Editing a minibinder against a HEAT repeat protein

The target was a HEAT repeat domain-containing protein from Sulfolobaceae, possibly a single domain of it.

Target sequence: MELEDLLKRGEKGKILSMNPREIVPRLIQLLSSNDKDVKHASWEVIQEMIEKGSFNDKETFLSLLCYPDEGSRYRVWNLVPKVLNNMISEGELLSRADCLSQLLKSNNLEVRALAWYQTLPPLLHVLRKIPCSIINYCESIGGEWKELVSESCNEVRKVCSEN

Starting binder sequence: DEFERFVKLLEKIVERIQEMKKNKGDRKAIAKILKELREVDRAIRRSVRRARRARRLSRHDRNYIARIDSLREQLADLMADLIDD

A model of the two together, with the target as the first chain:
Amino acid sequence: MELEDLLKRGEKGKILSMNPREIVPRLIQLLSSNDKDVKHASWEVIQEMIEKGSFNDKETFLSLLCYPDEGSRYRVWNLVPKVLNNMISEGELLSRADCLSQLLKSNNLEVRALAWYQTLPPLLHVLRKIPCSIINYCESIGGEWKELVSESCNEVRKVCSEN
Amino acid sequence: DEFERFVKLLEKIVERIQEMKKNKGDRKAIAKILKELREVDRAIRRSVRRARRARRLSRHDRNYIARIDSLREQLADLMADLIDD
Repeated sequence: MELEDLLKRGEKGKILSMNPREIVPRLIQLLSSNDKDVKHASWEVIQEMIEKGSFNDKETFLSLLCYPDEGSRYRVWNLVPKVLNNMISEGELLSRADCLSQLLKSNNLEVRALAWYQTLPPLLHVLRKIPCSIINYCESIGGEWKELVSESCNEVRKVCSEN
Repeated sequence: DEFERFVKLLEKIVERIQEMKKNKGDRKAIAKILKELREVDRAIRRSVRRARRARRLSRHDRNYIARIDSLREQLADLMADLIDD
């Protein structure tokens, strides 16, 4: 039975019982699928593998930090707090910081707002002043999203002014 | 129990977003729910900070705080799903 069909049917338990090395490359491909249900289900499997320790390939995780699809990259970056100083080091994360910066500068308002609101704050201690040169991308967020991100923008401004 | 109350508030927010995704709800309605989430998050951060300074974080409280963190991750995933829509 095709992995994609199992994902569409929500058979995550069956997929999780498979050998990760055999299915992870295909799951990663599906993180850019045009079928949103497949894309999201693929991520749910990968995330659970990481949380359970059955996905422990550091180099593959590091490459996902720069995954081309913005939505999937956002999901990977949100998982970093769980793996930092365990699977990956702060130096390895810092060498990939530009890939987070691209989310923080995204033309997609929802991606940009959620990156500033959810993704960046737990990582400020590692990324230091990387957001400082692009803080205008937070402060330019308006409308209904403005209140969501305003605390994050202020926190970053405070960190940047402490030098 | 203050931390239990926060967990229940976050669970309701998760449920509302899940139902709106299933029914293809208005994205502006989700932004309003996120505004409520921001206020709950602020209250949680204040309560954790206060409890840490008072050294009054029991194992019971730490279990609820772990659940809060799990719910925040679930919310982040739900938000990412909206990005793709």

All structures and binding effects described here were predicted by a model, and experiments might show otherwise.

The first step changed K to Y at position 35, in the binder's second helix, and predicted affinity stayed level with that of the parent sequence, meaning the best design so far. K35 had formed a salt bridge with target E147, whereas tyrosine only rested against that residue. The charge pair seemed dispensable, but tyrosine offered no advantage and was not kept.

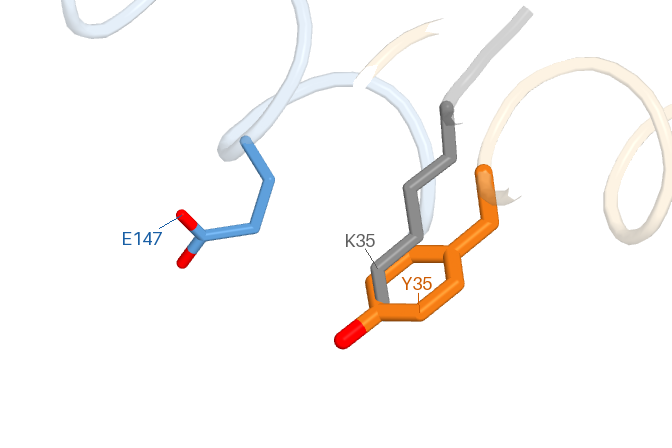
K to Y at position 35 beside target E147, with the old side chain in gray, the new one in orange and the target in blue. Throughout, dashed lines are the polar contacts of just the one model drawn; only those that persist from model to model count as bonds in the text.

The effect of R to T at position 38, in the same helix, was a large predicted improvement in binding. Arginine had lain against target E147 and L148, hydrogen bonding to the E147 backbone and to S150. Threonine kept the packing and bonded to the L148 backbone instead. Binder L37 now reached L148, and binder R42 took over the bond to S150. A shorter side chain probably let the helix settle better against the target. This design became the parent sequence.

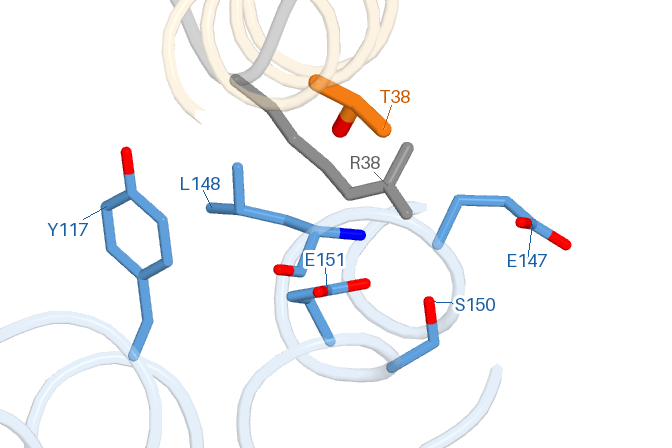
R to T at position 38, with target Y117, E147, L148, S150 and E151.

For T to A at position 38, the predicted outlook for binding was neutral. Alanine still touched target E147 and L148 but lacked the hydrogen bond to the L148 backbone, and binder R42 lost its bond to target S150. The earlier gain therefore seemed to owe more to removing arginine than to adding a hydroxyl group. T38 stayed.

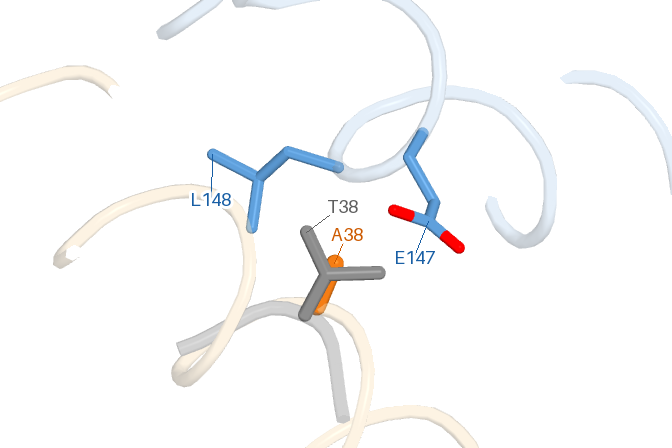
T to A at position 38, with target E147 and L148.

Carrying E to D at position 73, in its third helix, the binder was predicted to attach about as firmly as before. Glutamate had formed a salt bridge with target K82, while the shorter aspartate only grazed K82 and Q118. Keeping a negative charge nearby may have been enough. The parent sequence retained E73.

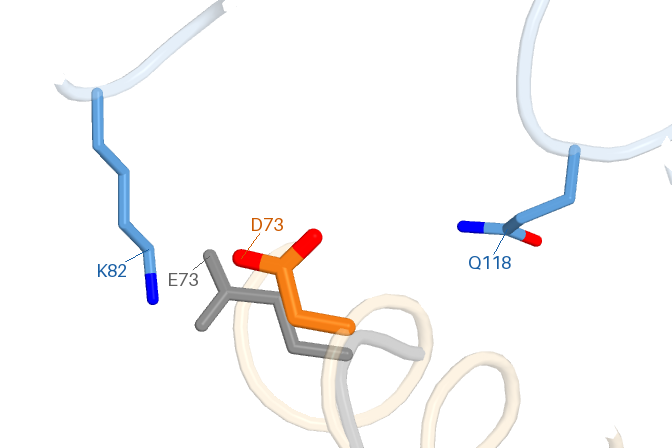
E to D at position 73, with target K82 and Q118.

The next step changed L to I at position 82, near the end of the third helix, and computed affinity was maintained. Leucine had leaned on target E110 and W145, but isoleucine, which branches closer to the backbone, found no lasting partner. Those contacts apparently contributed little, and the edit was set aside.

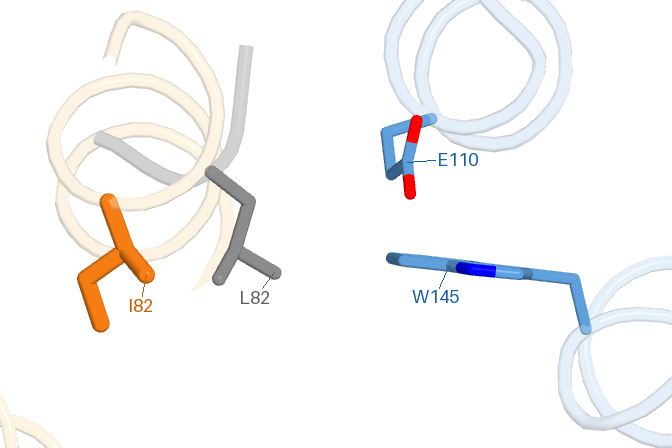
L to I at position 82, with target E110 and W145.

With M to R at position 79, in the third helix, modelled binding appeared unaffected. Methionine had packed against target L114 and W145. Arginine instead lay along target Y117 and Q118, with a hydrogen bond to Q118 and a backbone hydrogen bond to Y74. The binder shifted, and its second helix exchanged some contacts for others. Gains and losses may have cancelled, and M79 remained.

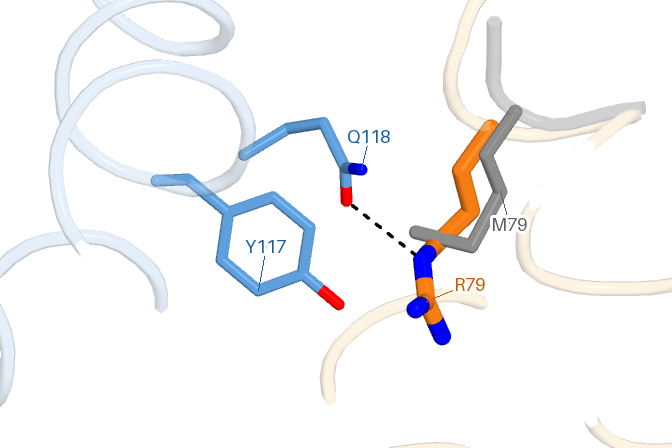
M to R at position 79, with target Y117 and Q118 and the old binder laid onto the new pose.

After A to S at position 76, also in the third helix, predicted affinity roughly matched that of the parent sequence. Both residues sat against target Q118, and the added hydroxyl made no new hydrogen bond to the target. The site seemed to have room for serine without rewarding it, so alanine stayed.

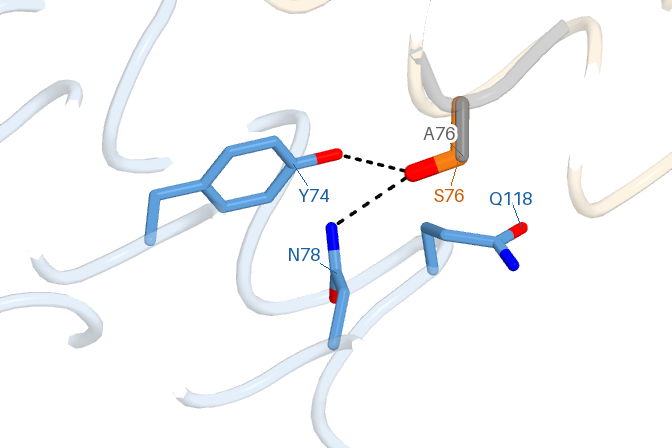
A to S at position 76, with target Y74, N78 and Q118.

The computed effect of A to G at position 80, one helical turn further on, was an improvement in binding. Alanine had pressed against target Y74 and R75, which glycine scarcely touched. However, binder A76 gained a backbone hydrogen bond to Y74, and binder D77 gained a salt bridge with R75, despite also nearing the like charge of target E44. Glycine usually destabilizes a helix, but here removing a methyl group may have let its neighbours fit more closely. The edit was carried forward.

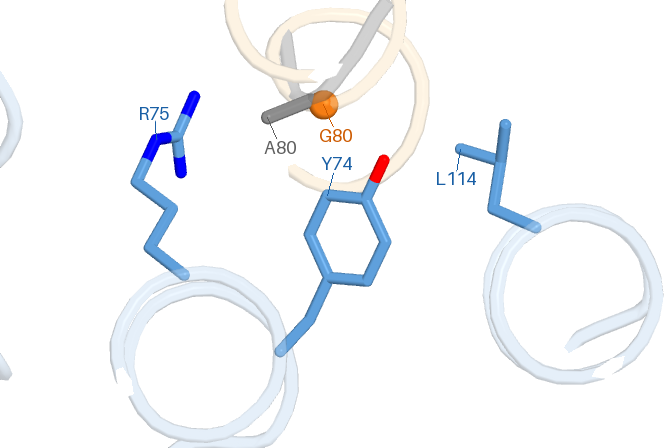
A to G at position 80, with target Y74, R75 and L114.

For L to Y at position 34, in the second helix, the predicted outlook for binding was strongly negative. Leucine had fitted against target E144 and W145, whereas tyrosine lay against W145 and L148. In the third helix, binder L82 lost W145 and binder D77 lost its salt bridge with target R75. The larger, more polar ring probably disturbed the seating of both helices. L34 was retained.

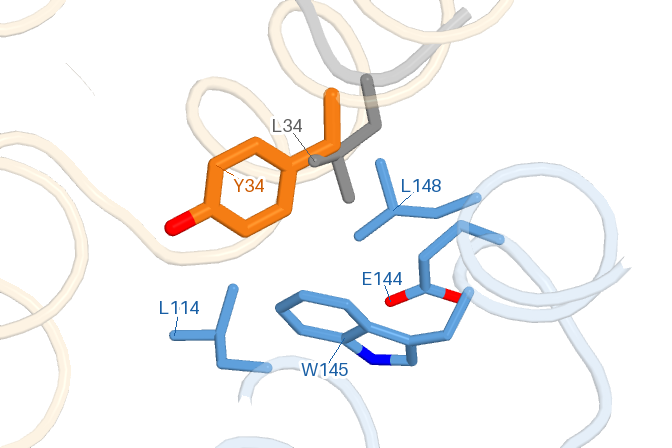
L to Y at position 34, with target L114, E144, W145 and L148.

Carrying K to L at position 35, the binder was expected to hold the target with much the same firmness. In this parent sequence K35 had no persistent target contact, and leucine made none either. The salt bridge from binder D77 to target R75 disappeared without evident cost, a warning against explaining any outcome by that pair alone. The edit was not kept.

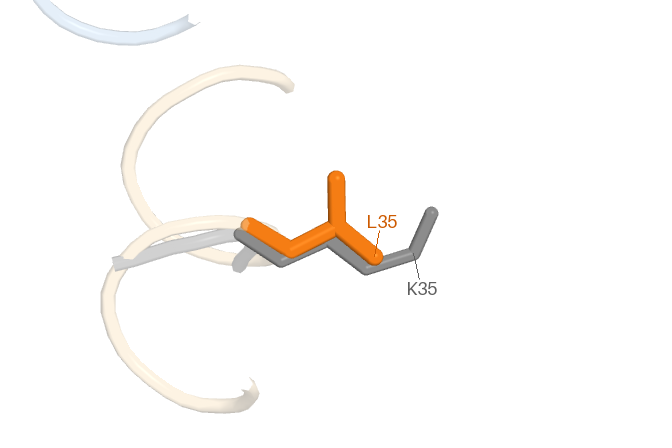
K to L at position 35, with no target residue close enough to be drawn.

Another step changed M to L at position 79, and predicted affinity improved. In this parent sequence methionine had touched target L114 and Y117, while leucine touched only L114, so the contacts did not explain the gain. One possibility was that the less flexible leucine paid a smaller price for settling against a nonpolar partner. L79 entered the parent sequence.

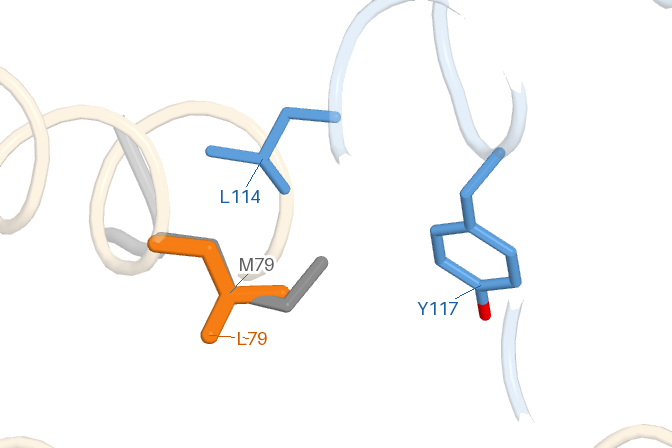
M to L at position 79, with target L114 and Y117.

In the presence of E to K at position 73, modelled binding appeared diminished. The salt bridge with target K82 gave way to a hydrogen bond with Q47 and packing against N78 and L79, all on the target. Binder D77 also lost its hold on target R75. A positive charge probably suited the neighbourhood of K82 poorly, and the edit was discarded.

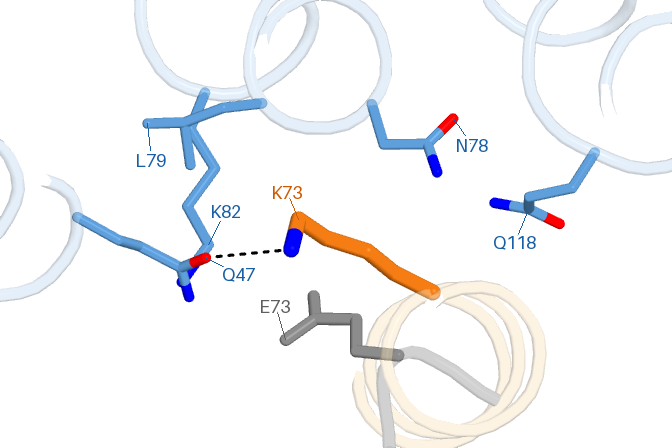
E to K at position 73, with target Q47, N78, L79, K82 and Q118.

After A to V at position 31, in the second helix, the binder showed a predicted loss in affinity. Alanine had only brushed target E144, whereas valine packed against E144, W145 and L148. Further along the helix, binder L34 changed partners, L37 lost target L148 and T38 lost target E147. The extra bulk seemed to gain local contact at the expense of better packing nearby, so A31 stayed.

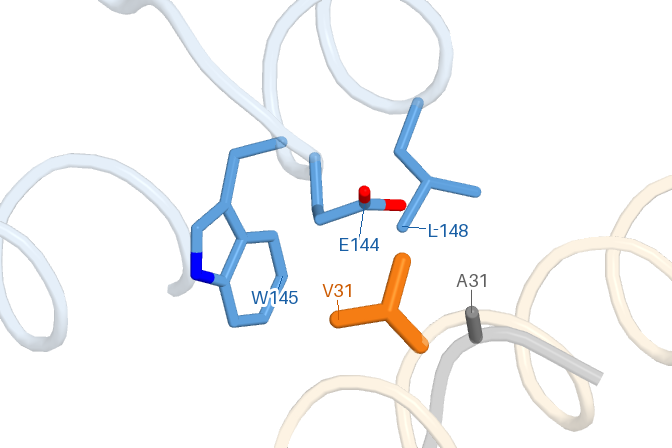
A to V at position 31, with target E144, W145 and L148 and the old binder laid onto the new pose.

The effect of A to T at position 76, judged against the parent sequence, was a reduction in predicted binding. Threonine preserved the contact with target Q118 and the backbone hydrogen bond to Y74, but neighbouring binder D77 lost its backbone hydrogen bond and salt bridge with target R75. Since serine had been tolerated in an earlier parent sequence, branching was a likelier cause than the hydroxyl. The edit was dropped.

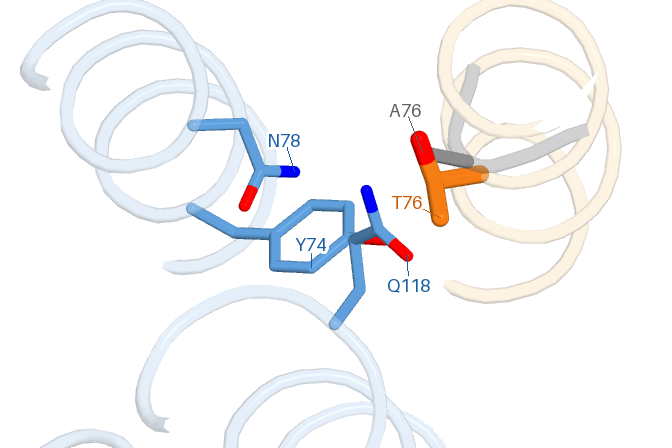
A to T at position 76, with target Y74, N78 and Q118.

For T to K at position 38, the computed outlook for binding was negative. Lysine still lay against target E147 and L148 but lost the bond to the L148 backbone, and binder R42 parted from target E147 and S150. Alanine had lacked the same backbone bond without penalty. Taken with the arginine result, this suggested that a long, positive side chain fitted poorly here, despite the acidic residues nearby. T38 was kept.

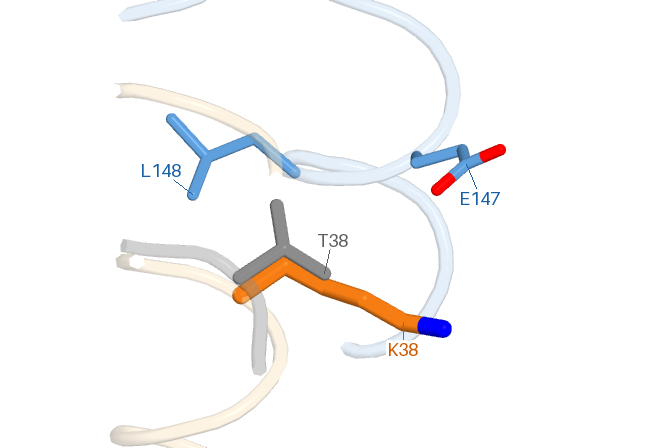
T to K at position 38, with target E147 and L148.

Carrying R to A at position 53, far along the second helix, the binder was predicted to attach about equally firmly. Neither residue engaged the target in a sustained way, which probably explained why removing a large, charged side chain mattered so little. The parent sequence was unchanged.

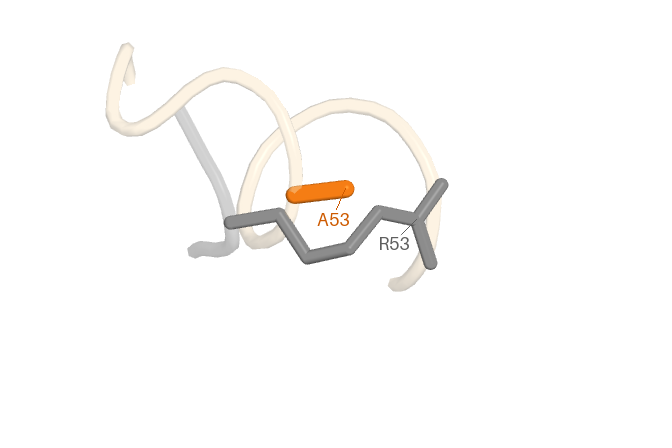
R to A at position 53, with no target residue close enough to be drawn.

The following step changed L to W at position 37, in the second helix, and predicted affinity worsened. Leucine had nestled against target Y117 and L148, but tryptophan made only glancing contact with Y117. Binder L34 lost target E144, and binder T38 lost target E147 and its bond to the L148 backbone. The indole ring was probably too large for the space that leucine had filled. L37 remained.

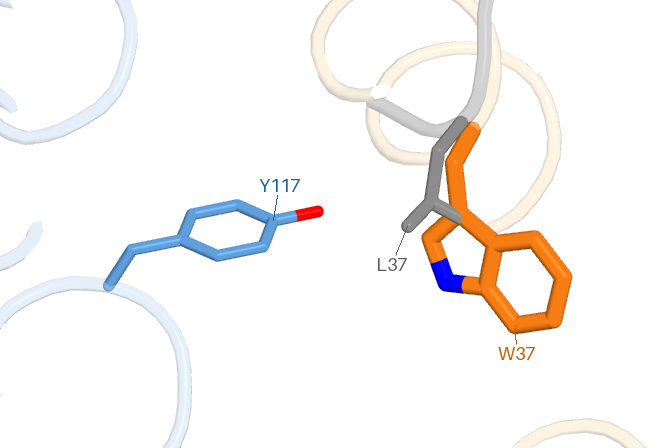
L to W at position 37, with target Y117 and the old binder laid onto the new pose.

With E to Q at position 73, binding appeared diminished in the prediction. Glutamine, similar in size to glutamate but uncharged, lost the salt bridge with target K82 and merely skimmed N78 and Q118. Binder D77 again let go of target R75. Aspartate had been tolerated, although in an earlier parent sequence, while lysine and glutamine were not, so negative charge seemed the important property. E73 was retained.

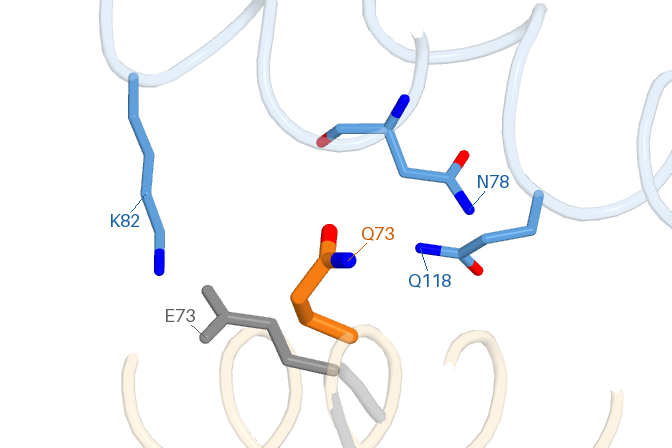
E to Q at position 73, with target N78, K82 and Q118.

The best design overall combined R to T at position 38, A to G at position 80 and M to L at position 79. It was predicted to bind far better than the starting design, and its interface was modelled with confidence.

Final binder sequence: DEFERFVKLLEKIVERIQEMKKNKGDRKAIAKILKELTEVDRAIRRSVRRARRARRLSRHDRNYIARIDSLREQLADLLGDLIDD

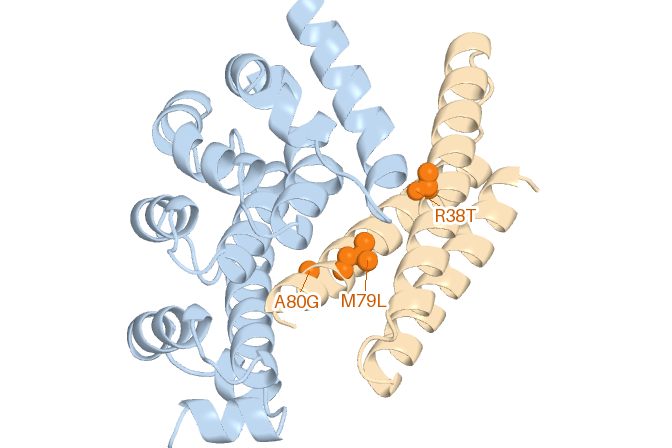
The whole final complex, with the target in pale blue, the binder in pale orange and the side chains that differ from the start as orange spheres.

The predictions favored a binder that laid two helices against this target using side chains of modest size. On the second helix, they favored leucine at position 34 against target E144 and W145, leucine at 37 against target Y117 and L148, and a short residue, threonine or alanine, at 38. On the third, they favored an acidic residue at 73 near target K82, alanine or serine at 76, leucine at 79 against target L114, and glycine at 80 facing target Y74 and R75.

Other positions shared the modelled interface, although no edit tested them. Binder I83 packed among target G71, Y74, E110, V111 and L114. Salt bridges joined binder D77, D81 and D84 to target R75, D84 to target K39, D85 to target K36, and R42 to target E147.

The predictions disfavored large aromatic rings at binder positions 34 and 37, branched replacements for alanine at 31 and 76, long positive side chains at 38, and loss of the negative charge at 73. Edits at 35, 53 and 82 made little difference. No edit that enlarged a side chain improved predicted binding, which suggested that this surface rewarded a close fit of the helices more than added bulk.